# Substitutions in a minibinder against a hydrogenase expression/formation protein

The target is a bacterial hydrogenase expression/formation protein, or possibly one domain of it. Its binding site is mostly helical and mixes hydrophobic side chains with acidic ones.

Target sequence: MFPELVQQLITTHHYPLLGESDVSEFINKHPYSVLFFCNDAKLFPETLDVAVILPELMSAFNGRIVPAIISRDDDMKVQRNYGFTTWPSLVFFKEGGYLGTISKVRDWDEYLDEIQTLIMSKPTTPPIKIALSQN

Starting binder, 82 residues: MSESEKKFKEGQRERMKEIIKRTEEAIEALKKLGIPVSEEKKKELEELKKEAKNPMALSSTRLTSLYRKLEILLEELKEEQQ

The predicted pose of the binder on its target:
């Protein structure tokens, strides 16, 4: 279950909630997209800070970047594909290809600069996939 | 401060007003139910309101953190209503 600030992204802003099996179709369907990995906001309270700012960030880019929320059940499964170990994380894509990850929280102008840099970049290979024995 | 950051902060200022109002209403709802609100929570609200008084003087990160703290406080109060 998501905290209220994250739930509002789904209910008020109509961001899709994706499981592992939904991710490939979503990121290939949209020219630019971002996946929001929340984990447990009690452990990672900055998740709520990102939930507050994310709609404003999407508006600042005039809807060019389509956001989605990764389900709590599948967070760890999907996270393994992109090699980050920090929450919250925003993972950006261009035409289904990985652009980069912004973890934790940034100041407003830092977000704008970093996201602009990512969306002007070529897709790249995510960081080395770590084969973890944590079932 | 950039014009984009100024516009962001102005929007957050309005959201802060709304959530402060909702939090005060939640406290009043608990009073009507005869459920005591801790002095710690009342003090926290007053401190957050004081910090939120001049949002244009705060960094965007600080402002976002204040909104988060208010939302957490509001949810705690709503849970006390059961």

On the target, the site takes in E4 and L5, a stretch from P45 to E56, the loop residues R106 and D107, and the adjoining W108, D109 and L112. The binder meets it mainly through helices 1 and 3.

All structures and binding changes here are computed predictions, not laboratory measurements. Each variant is made from, and compared with, the best design so far, called the parent.

## F8E/E71V

The F8E/E71V variant should bind far less tightly than the parent, and the model cannot place it reliably. In the parent, binder F8 on helix 1 rests against target I53, E56 and W108, while binder E71 on helix 3 touches target L5. Glutamate at position 8 would put a negative charge beside two hydrophobic residues and an acid, a plausible cause, although the substitutions are not separated.

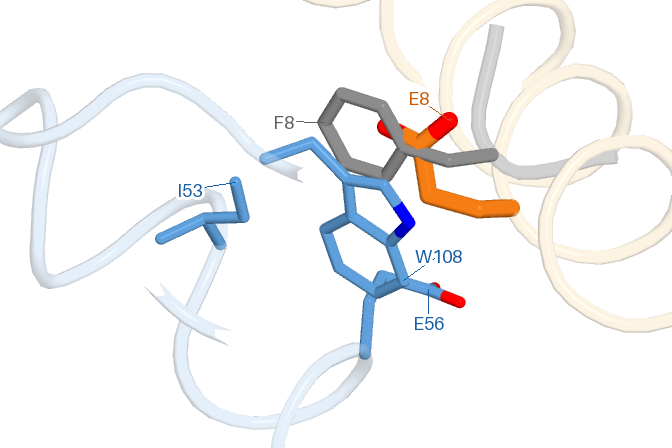
F8E beside target I53, E56 and W108, with the old side chain gray, the new one orange and target residues blue. Each close-up shows one of several predicted models, with close polar atoms joined by dashes; the discussion ignores those that don't recur across predictions.

## R15Y/E71M

The binder with R15Y/E71M is predicted to underperform the parent. Binder R15 only grazes target V52, and the tyrosine only grazes target E56. Methionine at binder position 71 keeps the contact with target L5. Removing a positive charge near an acidic surface may hurt, but the contacts give no clear explanation.

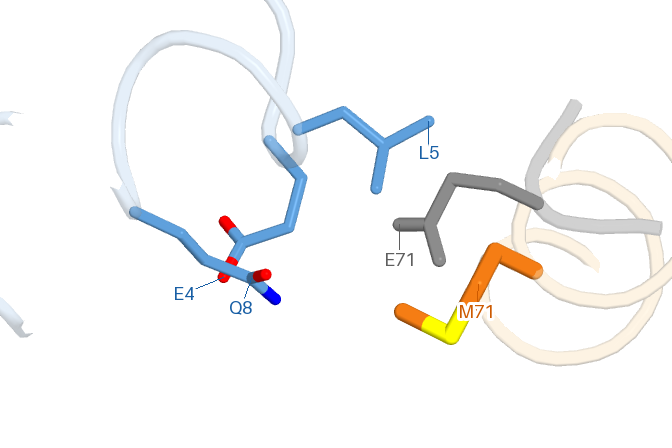
E71M with target E4, L5 and Q8.

## A52I/T61S

The modelled grip of the A52I/T61S variant on the target tightens. Binder position 52, on helix 2, has no lasting target contact with either residue. Binder S61, on helix 3, keeps the threonine's backbone and side-chain hydrogen bonds to target D107 and now also packs against it.

Nearby, binder T64 reaches target I53, and binder R68 gains packing and a backbone hydrogen bond with target P45. Binder E5 and E75 move clear of the like charges of target D107 and E4, respectively, though binder S60 loses a hydrogen bond to D107. Dropping the threonine's methyl group may let helix 3 settle better, but A52I could also contribute. This variant becomes the parent.

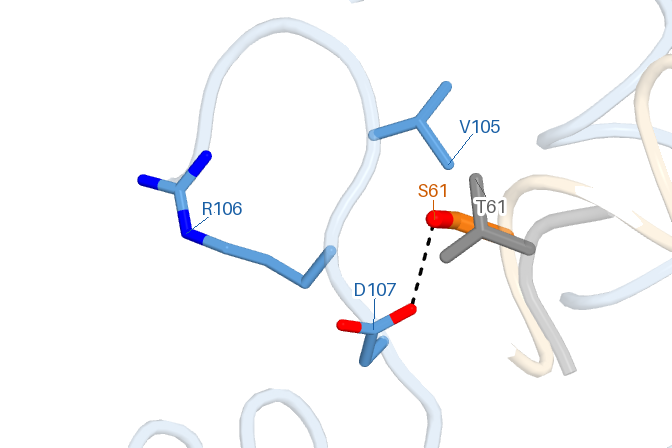
T61S with target V105, R106 and D107.

## E71V/Q81L

Per the model, binding after E71V/Q81L moves upward relative to the parent. Binder V71 touches target L5 as the glutamate did, while position 81, near the end of helix 3, makes no steady contact before or after. Valine plausibly suits a leucine partner better and removes a negative charge near target E4, though Q81L may share the credit.

Both substitutions are carried forward. The result also points to F8E as the likelier problem in F8E/E71V.

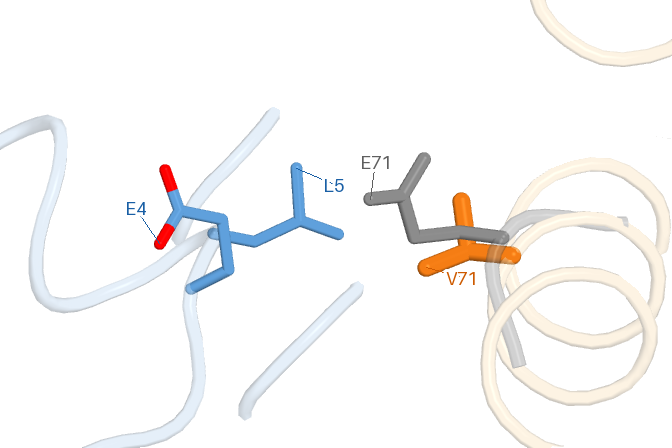
E71V with target E4 and L5.

## F8K/T64H

Per the model, F8K/T64H probably lowers affinity sharply, and no dependable bound arrangement emerges. Lysine removes the binder's aromatic ring from target I53, E56 and W108. Histidine needs more room than binder T64, which lies against target D49 and I53. Either change could disrupt the fit.

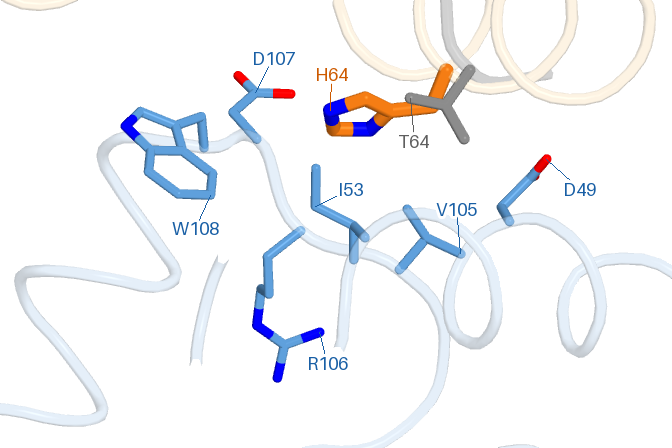
T64H with target D49, I53 and V105 to W108.

## S59P/R68Q

Predicted affinity after S59P/R68Q is greatly reduced. Binder R68, on helix 3, forms a salt bridge with target D49, hydrogen-bonds to the backbone of P45, and lies along P45, L48 and D49. The shorter, neutral glutamine manages only packing with L48 and a hydrogen bond to D49.

Binder loop position 59 just brushes target D107 in both designs. Losing the arginine's charge and reach is the more visible explanation, although proline could also strain the loop.

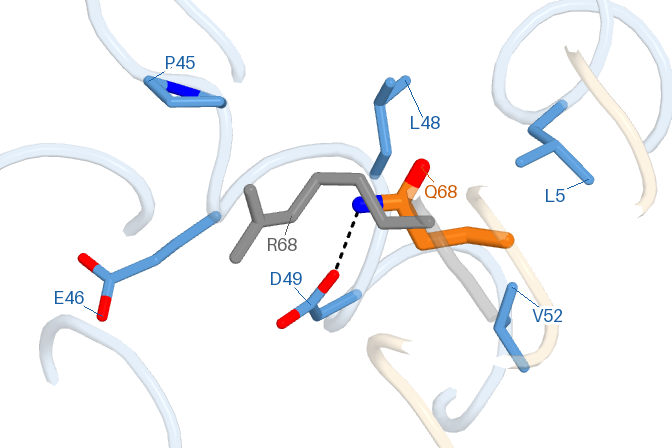
R68Q with target L5, P45, E46, L48, D49 and V52.

## I19T/T64S

The I19T/T64S variant is expected to bind more tightly than the parent. Binder position 19, on helix 1, has no stable target contact either way. Binder S64 still touches target D49 but gives up I53, while binder R68 gains packing with target E46 and loses its hydrogen bond to P45.

These exchanges do not clearly explain the gain, though a smaller residue at 64 may ease a tight spot. This variant becomes the parent.

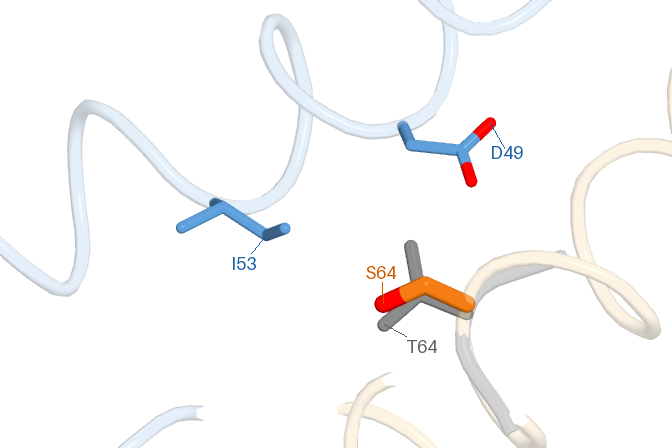
T64S with target D49 and I53.

## S4K/K7F

The binder with S4K/K7F falls far short of the parent in the prediction. Binder S4, early in helix 1, both hydrogen-bonds to and packs against target W108. Lysine does neither, reaching target L112 instead, and binder S2 loses its hydrogen bond to target D109. Binder position 7 has no persistent contact in either form, so the lost fit against W108 is the likelier cause.

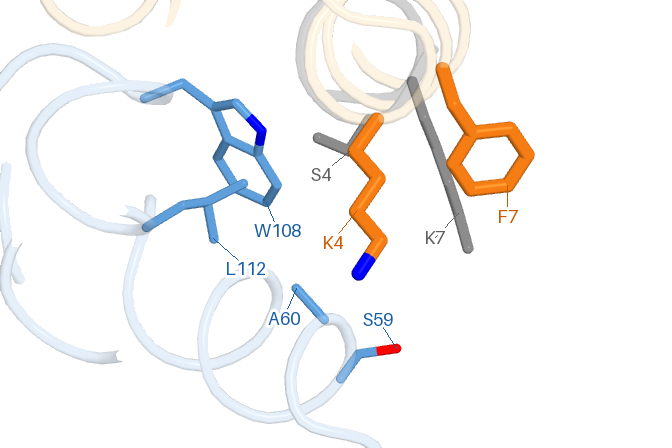
S4K/K7F with target S59, A60, W108 and L112.

## R22E/V71E

The computed grip of the R22E/V71E variant loosens drastically, leaving its placement uncertain. In the parent, binder R22 on helix 1 forms a salt bridge with target E4, and binder V71 sits against target L5. The new glutamates would turn that attraction into repulsion and put a charge back beside the leucine, so both may contribute.

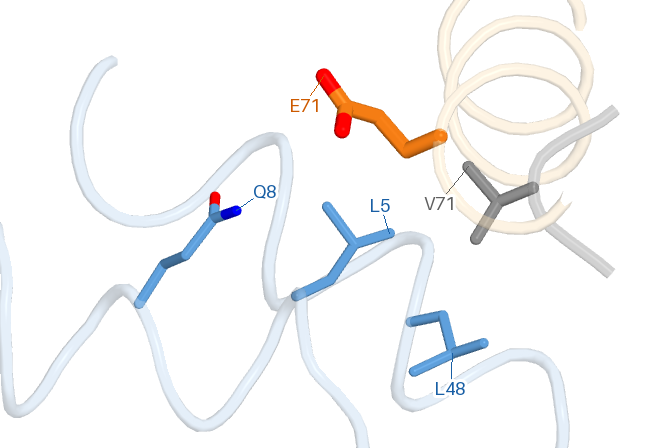
V71E with target L5, Q8 and L48.

## E5M/Q12V

Per the model, binding after E5M/Q12V moves steeply downward. Binder E5 leans on target W108 but lies near the like charge of D109. Methionine keeps the packing and removes the repulsion, while binder position 12, also on helix 1, skims target V52 before and after.

The losses appear elsewhere: binder S2 no longer bonds to target D109, and binder R15 loses its packing with target V52 and its salt bridge with E56. Substitutions that look harmless locally may thus disturb how the rest of a helix sits.

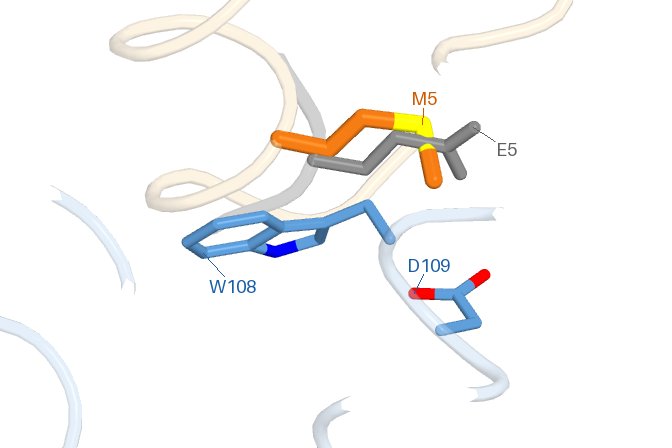
E5M with target W108 and D109.

## S64K/V71M

Per the model, S64K/V71M probably lowers affinity by a wide margin, and the complex cannot be predicted with confidence. Binder S64 touches target D49, so lysine might seem a good charge partner, but there may be no room for it. Methionine also adds length where binder V71 meets target L5, and the two effects cannot be separated.

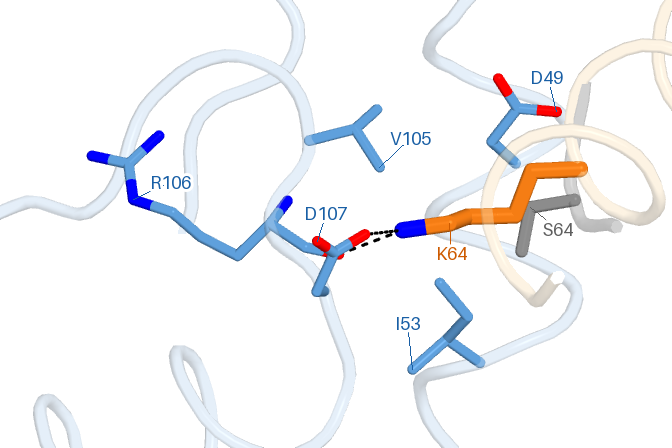
S64K with target D49, I53 and V105 to D107.

## S2Y/K78R

Predicted affinity after S2Y/K78R is essentially unchanged. In the binder's opening loop, tyrosine trades the serine's hydrogen bond to target D109 for packing against L112. On helix 3, binder K78 has a salt bridge with target E4, which the arginine scarcely reaches. Either these polar contacts matter little or the new packing offsets their loss. The parent is kept.

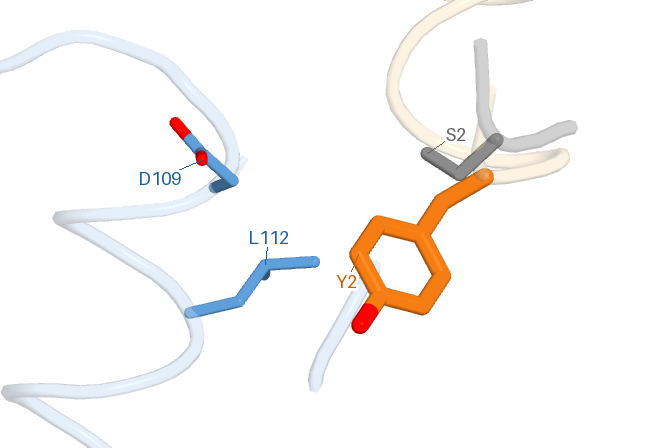
S2Y with target D109 and L112.

## F8N/R22E

The F8N/R22E variant should bind far less tightly than the parent, with no convincing placement in the model. Small, polar asparagine is unlikely to cover target I53, E56 and W108 as binder F8 does, and R22E again reverses the charge facing target E4. Both positions have featured in earlier large losses, but neither has been changed alone.

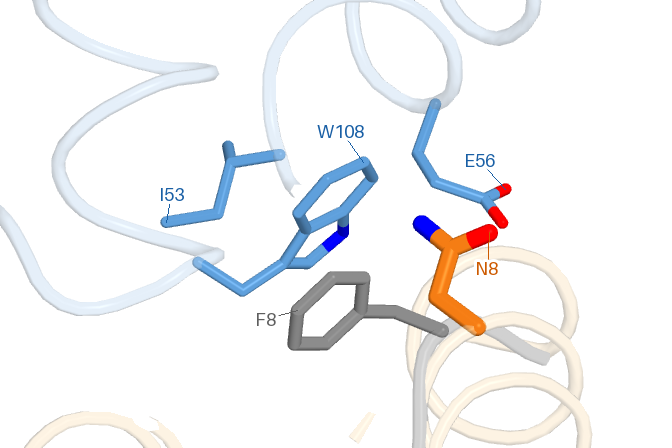
F8N with target I53, E56 and W108, the variant laid onto the parent's pose.

## S4Y/S64R

The binder with S4Y/S64R is predicted to underperform the parent severely, and its position on the target is unresolved. Two binder serines, S4 against target W108 and S64 against target D49, become much larger residues. Crowding is a reasonable inference, consistent with the histidine and lysine variants at position 64.

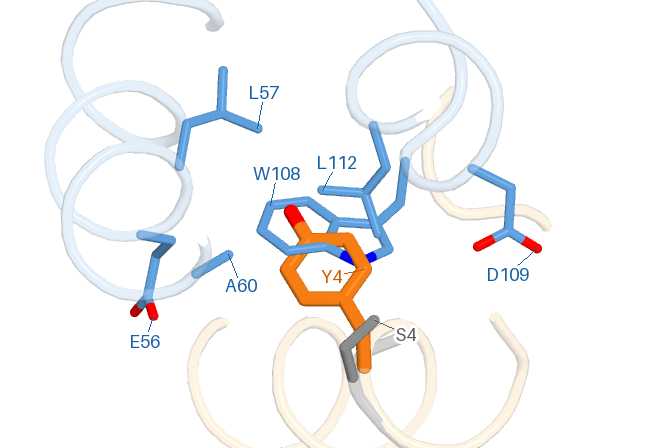
S4Y with target E56, L57, A60, W108, D109 and L112, the variant laid onto the parent's pose.

## S4F/E5I

The modelled grip of the S4F/E5I variant loosens greatly, and the binder shifts. Binder F4 lacks the serine's hydrogen bond and takes over target I53, E56 and W108, while binder F8 leaves E56 and W108 for target D49 and V52. Binder I5 stays against target W108 and binder M1 joins it, but binder S2 loses its bond to target D109.

The two phenylalanines seem to compete for one patch, so added hydrophobic contact need not improve the fit.

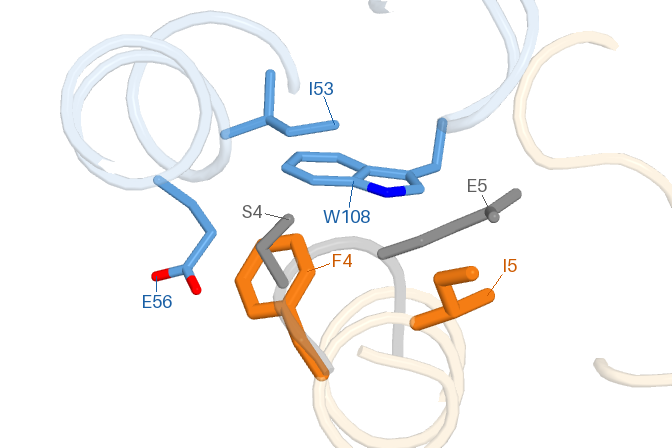
S4F/E5I with target I53, E56 and W108, the parent laid onto the new pose.

## E5Q/F8H

Per the model, binding after E5Q/F8H moves far downward, and the binder docks differently. Binder Q5 still touches target W108. Binder H8 keeps target I53 but loses E56 and W108, hydrogen-bonding instead to the backbone of target R106. A smaller, more polar ring appears to be a poor stand-in for phenylalanine, though E5Q may contribute.

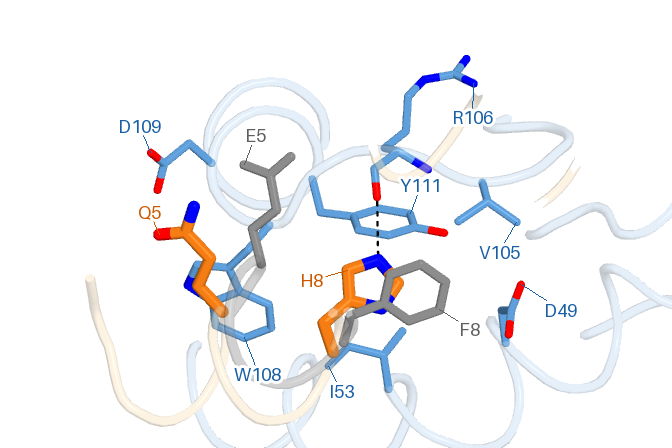
E5Q/F8H with target residues including I53, R106, W108 and D109, the parent laid onto the new pose.

## The best design

The best design carries I19T/A52I/T61S/T64S/E71V/Q81L. It is predicted to bind far better than the start, with a confidently modelled interface.

Final sequence: MSESEKKFKEGQRERMKETIKRTEEAIEALKKLGIPVSEEKKKELEELKKEIKNPMALSSSRLSSLYRKLVILLEELKEELQ

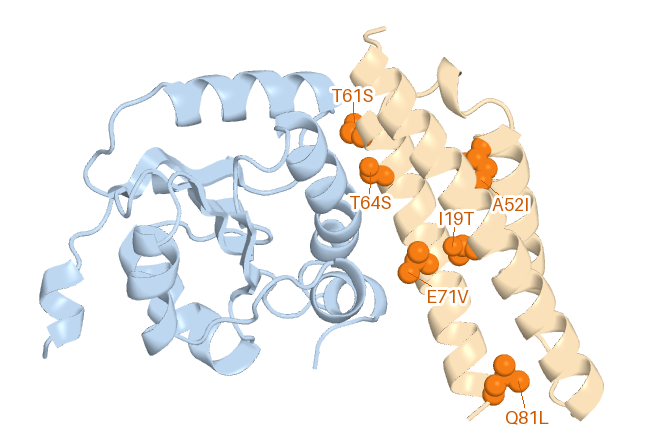
The whole final complex, with the target pale blue, the binder pale orange and side chains that differ from the start as orange spheres.

## What this target wants from a binder

Because the substitutions come in pairs, preferences at single positions are inferences. On binder helix 1, the predictions favor phenylalanine at 8 against target I53, E56 and W108, and a small hydrogen-bonding residue at 4 beside W108. They also favor keeping binder R15 and R22 opposite target E56 and E4. Binder E5 is worth retaining despite its acidic neighbor, since every variant replacing it fares much worse.

On binder helix 3, the predictions favor serine at 61 against target D107, serine at 64 against target D49, arginine at 68 for the salt bridge to D49, and a compact hydrophobic residue such as valine at 71 against target L5. Binder positions 2 and 78 appear more forgiving.

The changes to avoid in the binder are polar or charged residues at 8, bulky ones at 4 or 64, acids at 22 or 71, and loss of the arginine at 68. Although the site is acidic, the predictions favor positive charge only where the side chain also fits.